# A nanobody against ribosomal protein uS8

Our starting design is a nanobody of 123 residues, modelled with its three CDR loops and part of its framework against uS8, a protein of the small ribosomal subunit from a bilaterian animal. Every structure and outcome here is a computer prediction, not a measurement.

The target: MVRMNVLADALKCPARPCSKVIVRFLTVMMKHGYIGEFEIIDDHRAGKIVVNLNGRLNKCGVISPRFDVQLKDLEKWQSNLLPSRQFGFIVLTTSAGIMDHEEARRKHTGGKILGFFF

The starting nanobody: QVQLQESGGGLVQAGGSLRLSCAASERISSFVIMGWFRQAPGREREFLAQINLSGGSTYYAESVKDRTTISRDNAKNTVYLEMNNLNADDTGIYFCAALKRLDLELGTFGHYWGQGTQVTVSS

Backbone model:
């Protein structure tokens, strides 16, 4: 089990509910097999998250300006953020929750850009 | 380093209009997207409007779309926000923001914020 303070810092939001956002972001990554399981440790501050790395994650990041992402523009966003169309994921905040761009397309919903991983 | 500078804020009477400017320190055609956000006292920063700089398409927050226009002037490296029919709820700090692709191989991109400009709406 490897501590990922750098990853947790990169995923932090400037305000609450930032810890919920980070947890949901990690959940999307785990669902796609880019990380192993993660564990939340209560240290009375923002908490610590311990992430089991499995060697699949190359990069992730959070985008501070939460610009709008319409379904018609997803291809452009993928070109800007991901190494290819078939590798990696864009994470969105939508009215239906935090999800990856493939789930957003299936649900026919746009949202605000949150981040990416690949 | 990319810098964004907002201007055009200040005191505005209710029912009036504002026009904010965001001047970039480099050609805005090099950015993927630019937009405007605001933060009212005691509230979270909220999205207002954005413009995609390759094609010029725009998008607006539902709450303000009927009275808001975002535009650009590539020659001046500037993006504008116009908002009409202001009310007290429009009081806050208005921020310009931008996203730029830096390095495709490393998956590196830049996201930038201006310092903000205060808009105060009085009756």
């Amino acid at each position: 089990m490897v501590r990922m303070n750098v990853l947790a810092d990169a995923l932090k939001c400037p305000a609450r509910p930032c810890s919920k956002v980070i947890v949901r972001f990690l959940t999307v990554m785990m669902k796609h097999g880019y990380i192993g399981e993660f564990e939340i440790i209560d240290d009375h501050r923002a908490g610590k998250i311990v992430v089991n790395l499995n060697g699949r994650l190359n990069k992730c990041g959070v985008i501070s300006p939460r610009f709008d992402v319409q379904l018609k523009d997803l291809e452009k966003w993928q070109s800007n953020l991901l190494p290819s169309r078939q590798f990696g994921f864009i994470v969105l905040t939508t009215s239906a929750g935090i999800m990856d761009h493939e789930e957003a397309r299936r649900k026919h919903t746009g949202g605000k850009i949150l981040g990416f991983f690949f | 380093q990319v810098q964004l500078q907002e201007s055009g804020g200040g005191l505005v009477q209710a029912g009036g209009s504002l026009r904010l400017s965001c001047a970039a320190s480099e050609r805005i055609s090099s950015f993927v997207i630019m937009g405007w956000f605001r933060q009212a006292p005691g509230r979270e920063r909220e999205f207002l409007a954005q413009i995609n700089l390759s094609g010029g398409s725009t998008y607006y927050a539902e709450s303000v779309k009927d009275r808001t226009t975002i535009s650009r002037d590539n020659a001046k490296n500037t993006v504008y926000l116009e908002m009409n029919n202001l009310n007290a709820d429009d009081t806050g700090i208005y921020f310009c923001a931008a996203l730029k692709r830096l390095d495709l191989e490393l998956g590196t991109f830049g996201h930038y914020w201006g310092q903000g400009t205060q808009v105060t709406v009085s009756s």

Numbering runs sequentially along each chain, without an antibody scheme. The nanobody's Phe37, Ala97, His111 and Trp113 gather around the target's loop at Pro65, while its Ile33, Gln50 and Leu99 meet Phe67 in the same loop. Next door, the binder's Tyr59 lies against the target's Asp68 and Gln70, and its Val32, Arg101 and Phe109 reach a helix at Asn80 and Leu81.

Each mutant is built on the best design so far, the incumbent, and compared with it. All substitutions are in the nanobody.

## Around the target's Phe67 and Asp68

We begin with Gly35→Arg in CDR1 together with Leu104→Ile in CDR3, and the pair ranks worse. Originally, Gly35 only grazes the target's Phe67, and Leu104 brushes its Ser79 and Leu82. The mutant has no reliable pose. Arginine may be too large for the space over Phe67, but we cannot separate the two substitutions.

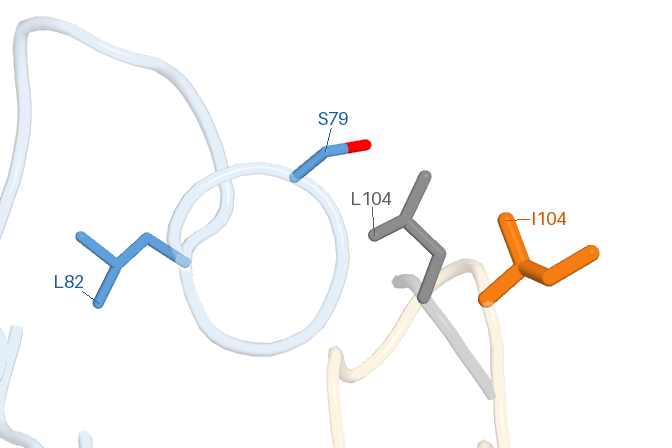
Leu104→Ile overlaid on the earlier pose near the target's Ser79 and Leu82, with the old side chain gray, the new one orange and target residues blue. Only one of the repeated predictions is pictured each time, with dashes for its possible hydrogen bonds; the text counts only contacts that most of the models share.

Tyr59→Met, in CDR2, is predicted to bind more weakly. The tyrosine ring rests against the target's Asp68 and Gln70, whereas the methionine version cannot be placed with confidence. A flexible, nonpolar chain may be a poor partner for this polar patch.

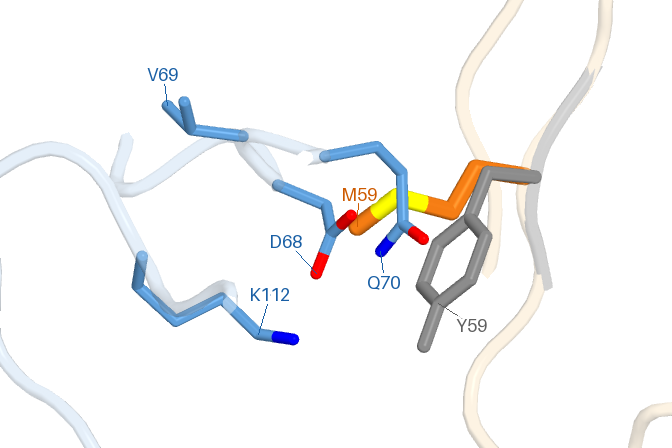
Tyr59→Met overlaid on the earlier pose, with the target's Asp68, Gln70 and Lys112.

For Ile33→Arg, in CDR1, the predicted effect is negative. Isoleucine makes a hydrophobic contact with the target's Phe67, and with arginine the binding mode becomes uncertain. Burying a charge there is probably costly.

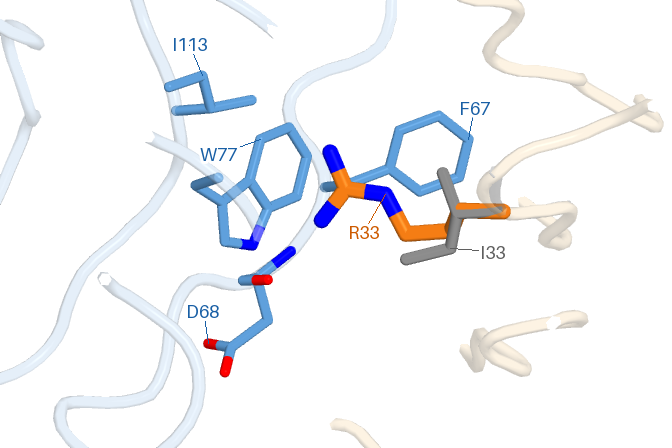
Ile33→Arg overlaid on the earlier pose, near the target's Phe67, Asp68 and Trp77.

Gln50→His, in CDR2, gives a poorer predicted binder. Glutamine lies against the target's Phe67 and Asp68 and hydrogen-bonds to the Asp68 backbone. Histidine yields no dependable pose, perhaps because its shorter, stiffer side chain cannot reproduce that bond.

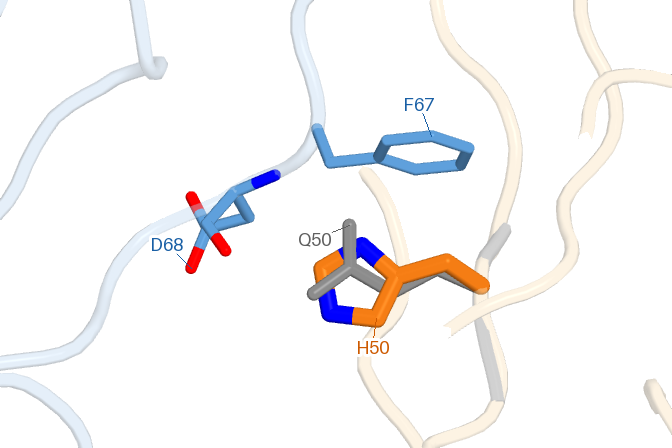
Gln50→His overlaid on the earlier pose, beside the target's Phe67 and Asp68.

Next comes Val32→Ile in CDR1 with Tyr59→Arg, and this mutant ranks better. Ile32 touches the target's Asn80 just as valine did. Arg59 keeps the contact with Gln70 and forms a salt bridge with Asp68, although it also approaches the positive Lys72. Elsewhere, the binder's Phe47 gains contact with Asp68, and its Arg101 shifts a hydrogen bond to the backbone of Asn80. The salt bridge is a tempting explanation, but either substitution could be responsible. Both carry forward in the new incumbent.

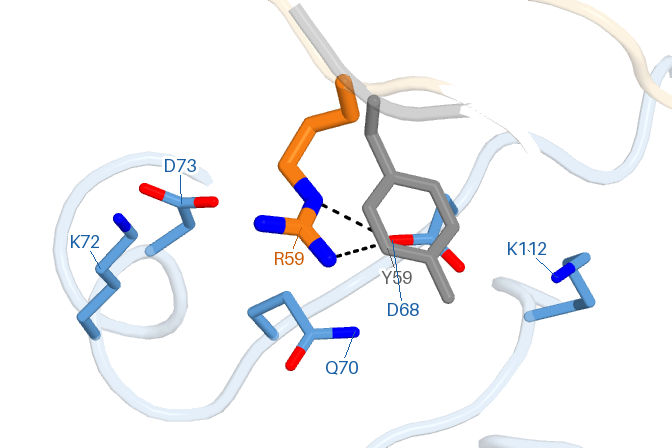
Tyr59→Arg among the target's Asp68, Gln70 and Lys72.

With Gly35→Lys, predicted binding is much weaker. A residue with no side chain, just within reach of the target's Phe67, becomes long and charged, and no convincing pose emerges. Crowding and a buried charge are both plausible causes.

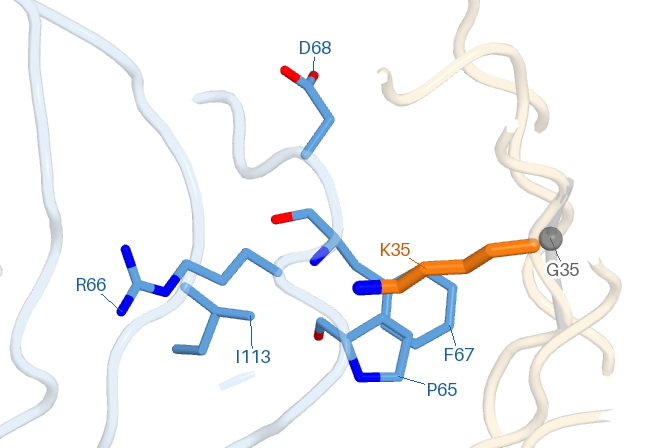
Gly35→Lys overlaid on the earlier pose, by the target's Pro65, Arg66 and Phe67.

Arg59→Phe leaves the ranking about where it was. The ring contacts the target's Asp68 and Gln70, but the salt bridge disappears, as does the contact between the binder's Phe47 and Asp68. The positive charge near Lys72 goes too, which may offset those losses. The incumbent keeps arginine.

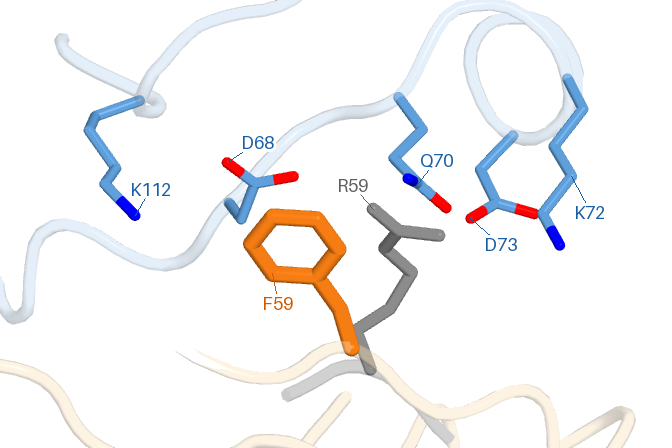
Arg59→Phe with the target's Asp68, Gln70 and Lys72.

## Over Pro65 and its neighbours

Ala97→Met and Ala98→Leu, made together in CDR3, rank far worse. Ala97 sits against the target's Pro65, and Ala98 lightly touches Pro65 and Phe67. With both enlarged, the complex has no trustworthy arrangement. Space here seems limited, though we cannot say which substitution does the damage.

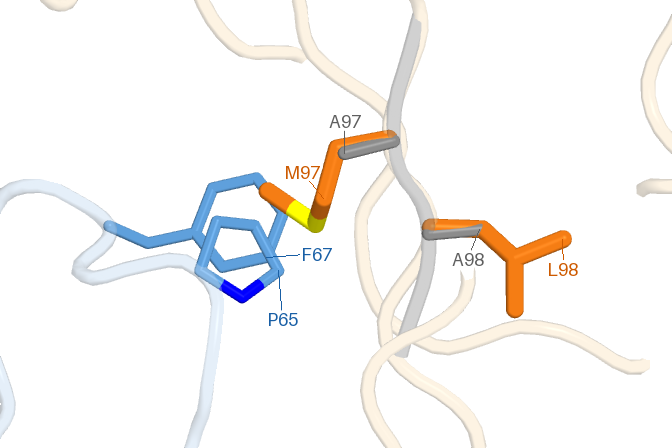
Ala97→Met and Ala98→Leu overlaid on the earlier pose, by the target's Pro65 and Phe67.

Gly35→Ser has a strongly negative predicted effect. Serine is small and uncharged, yet in place of the glycine near the target's Phe67 it also leaves the pose unresolved. Charge therefore cannot be the whole story at this position. There may be no room for any side chain, or the nanobody's backbone may need glycine.

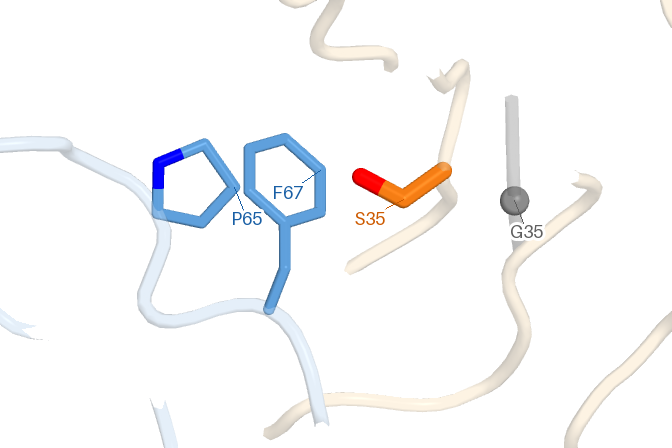
Gly35→Ser near the target's Pro65 and Phe67.

Leu99→Tyr, in CDR3, is predicted to bind far more weakly. In the incumbent, leucine nestles against the target's Ile63 and Trp77; the tyrosine mutant has no settled placement. A longer, rigid side chain with a polar tip likely fits this hydrophobic spot badly.

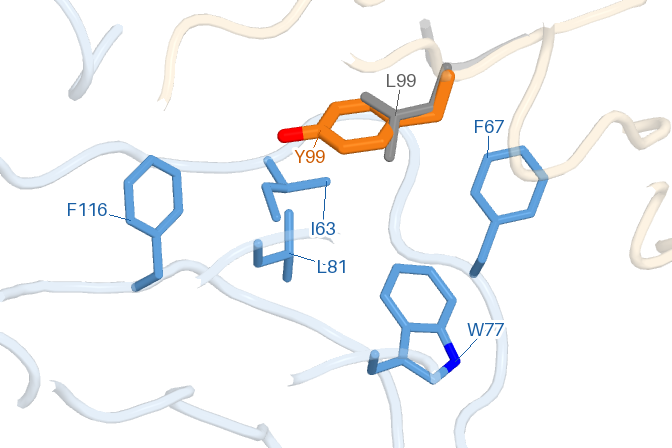
Leu99→Tyr among the target's Ile63, Phe67, Trp77 and Leu81.

## CDR2 and the polar surface from Asp68 to Lys76

Arg59→His makes little difference to predicted binding. Histidine lies against the target's Asp68 and Gln70 and hydrogen-bonds to both, replacing the salt bridge and avoiding the like charge near Lys72. As with phenylalanine, the salt bridge appears replaceable. Arginine stays.

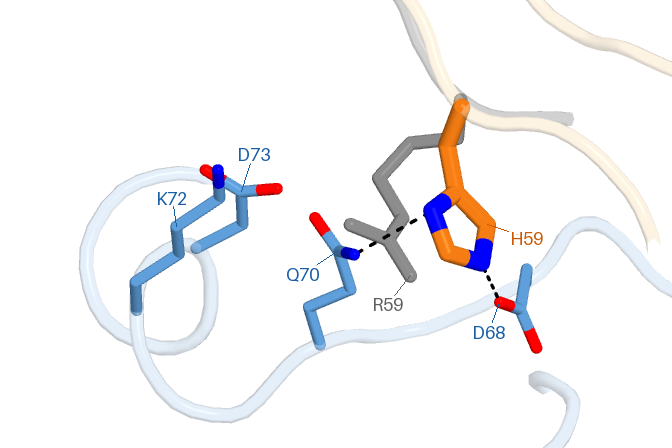
Arg59→His beside the target's Asp68, Gln70 and Lys72.

Gly55→Asp ranks far better. Glycine has no consistent contact with the target, while aspartate forms a salt bridge with Lys76 on the helix. The binder's His111 also picks up contact with the target's Pro65. The likely lesson is that an idle loop position can supply a complementary charge without giving up an existing contact. This mutant becomes the incumbent.

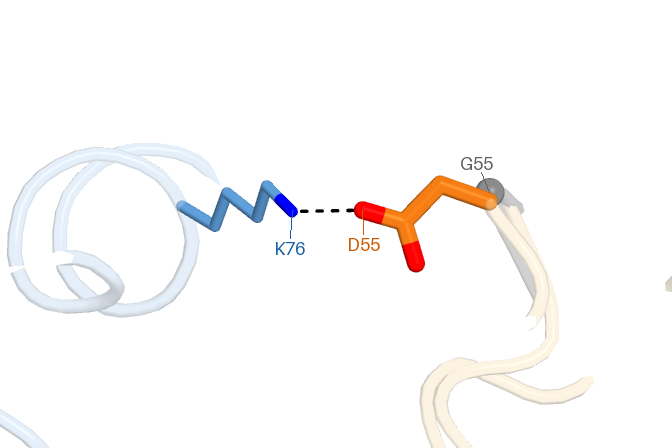
Gly55→Asp and the target's Lys76.

Arg59→Tyr, restoring the original residue, gives weaker predicted binding. Tyrosine still touches the target's Asp68 and Gln70 but has no salt bridge. So arginine is preferred to tyrosine in this background. Phenylalanine also lacked the bridge and held level in the earlier background, however, so the contacts do not fully explain the drop.

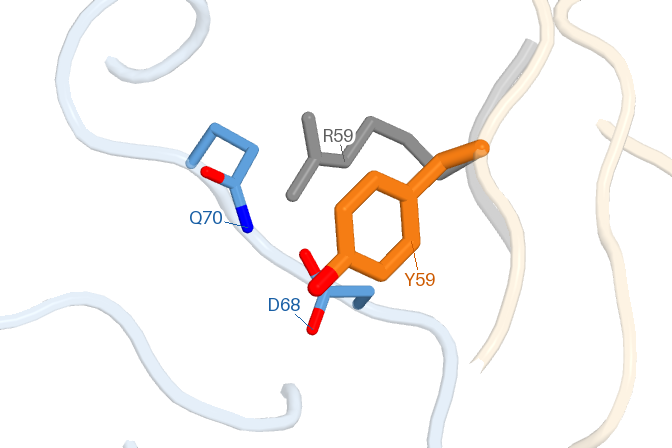
Arg59→Tyr against the target's Asp68 and Gln70.

## Around the target's Trp77

Asn52→Phe, in CDR2, produces a better predicted binder. Asparagine hardly reaches the target's Lys76, whereas the ring lies against Asp73, Lys76 and Trp77. The binder's Ser57 gains a hydrogen bond to Lys76, while its Leu99 loses contact with Trp77. Covering the tryptophan and the lysine's hydrocarbon stem probably outweighs that loss, and Phe52 joins the incumbent.

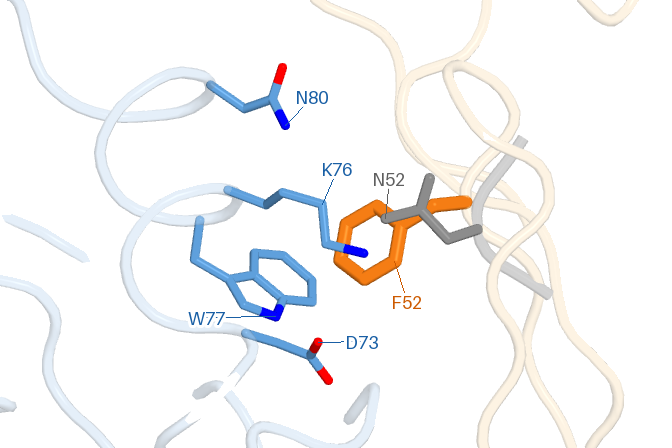
Asn52→Phe with the target's Asp73, Lys76 and Trp77.

With Ile32→Phe, the mutant is predicted to bind more tightly. Isoleucine contacts only the target's Asn80, but phenylalanine extends to Trp77 and Leu81 as well. The binder's Leu99 now meets Pro65, Phe67 and Trp77, although its Phe47 leaves Lys112 and its Arg101 gives up the bond to the Asn80 backbone. The ring seems to complete a hydrophobic cluster across the interface. We carry it forward.

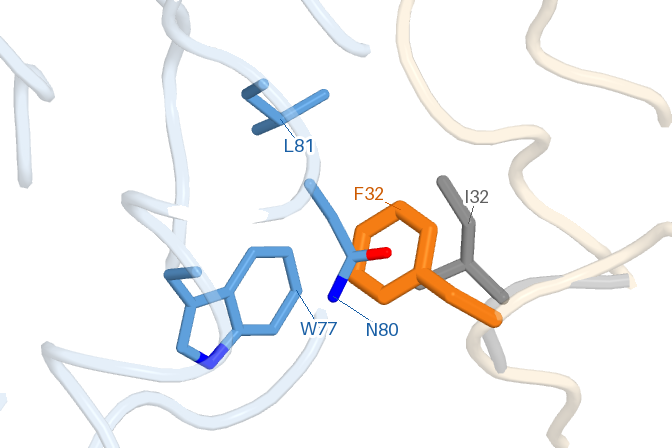
Ile32→Phe against the target's Trp77, Asn80 and Leu81.

One position along, Ile33→Trp ranks much worse. Isoleucine by now touches both Phe67 and Trp77 of the target, and with tryptophan the pose is no longer credible. Taken with the arginine result, this suggests a space suited to a compact hydrophobic side chain.

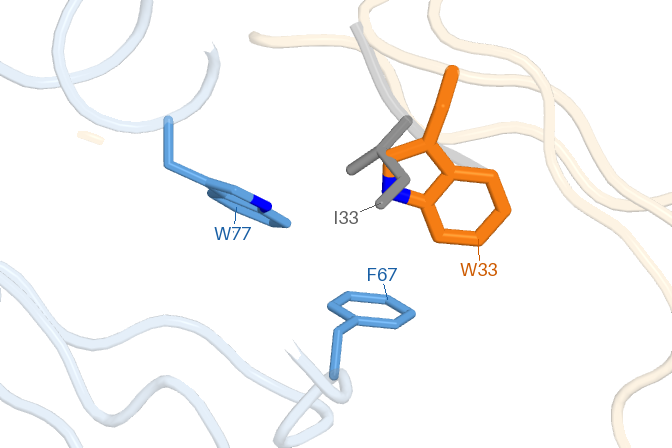
Ile33→Trp near the target's Phe67 and Trp77.

For Phe32→Val, a return to the starting residue, the predicted effect is negative. Valine keeps the target's Asn80 but falls short of Trp77 and Leu81, and the binder's Leu99 loses Pro65, Phe67 and Trp77. Some contacts appear in exchange: the binder's Phe47 with Lys112, its Phe109 with Asn80, and its Arg101 with the Ser79 backbone. They apparently do not compensate, which supports the value of the ring's reach.

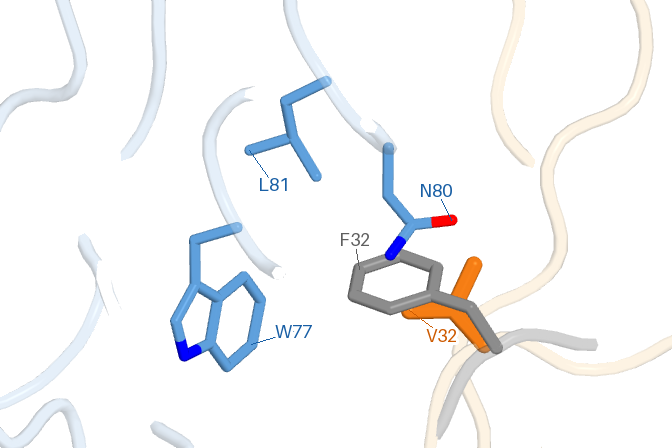
Phe32→Val with the target's Trp77, Asn80 and Leu81.

## The whole interface

The best design overall carries Val32→Phe, Asn52→Phe, Gly55→Asp and Tyr59→Arg. It ranks far better than the start, and its interface is predicted with confidence.

Its sequence: QVQLQESGGGLVQAGGSLRLSCAASERISSFFIMGWFRQAPGREREFLAQIFLSDGSTRYAESVKDRTTISRDNAKNTVYLEMNNLNADDTGIYFCAALKRLDLELGTFGHYWGQGTQVTVSS

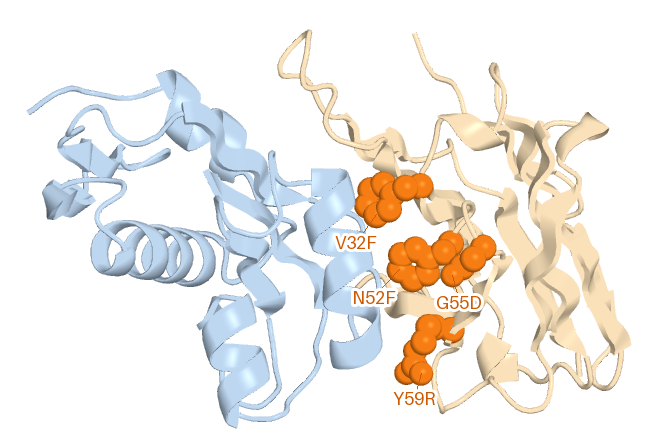
The final complex, with the target pale blue, the binder pale orange and the side chains that differ from the start as orange spheres.

So what does this target want? Along its helix, the predictions favor aromatic rings at binder positions 32 and 52, both reaching Trp77, and an acidic residue at 55 to pair with Lys76. Against Asp68 and Gln70 they favor arginine at 59, with histidine and phenylalanine comparable where tested, and tyrosine and methionine less suitable.

Around the target's Pro65 and Phe67, they favor keeping the existing fit: medium-sized aliphatic side chains at binder positions 33 and 99, glutamine at 50 for its bond to the Asp68 backbone, and glycine at 35. The binder's Phe37, His111 and Trp113 also hold this loop, and its Leu102 and Phe109 cover Leu81, though none of these was varied.

What the predictions discourage is charge or extra bulk at 33, any of the side chains tried at 35, tyrosine at 99, and enlarging 97 and 98 together. They favor adding contacts along the helix while leaving the close fit over the loop undisturbed.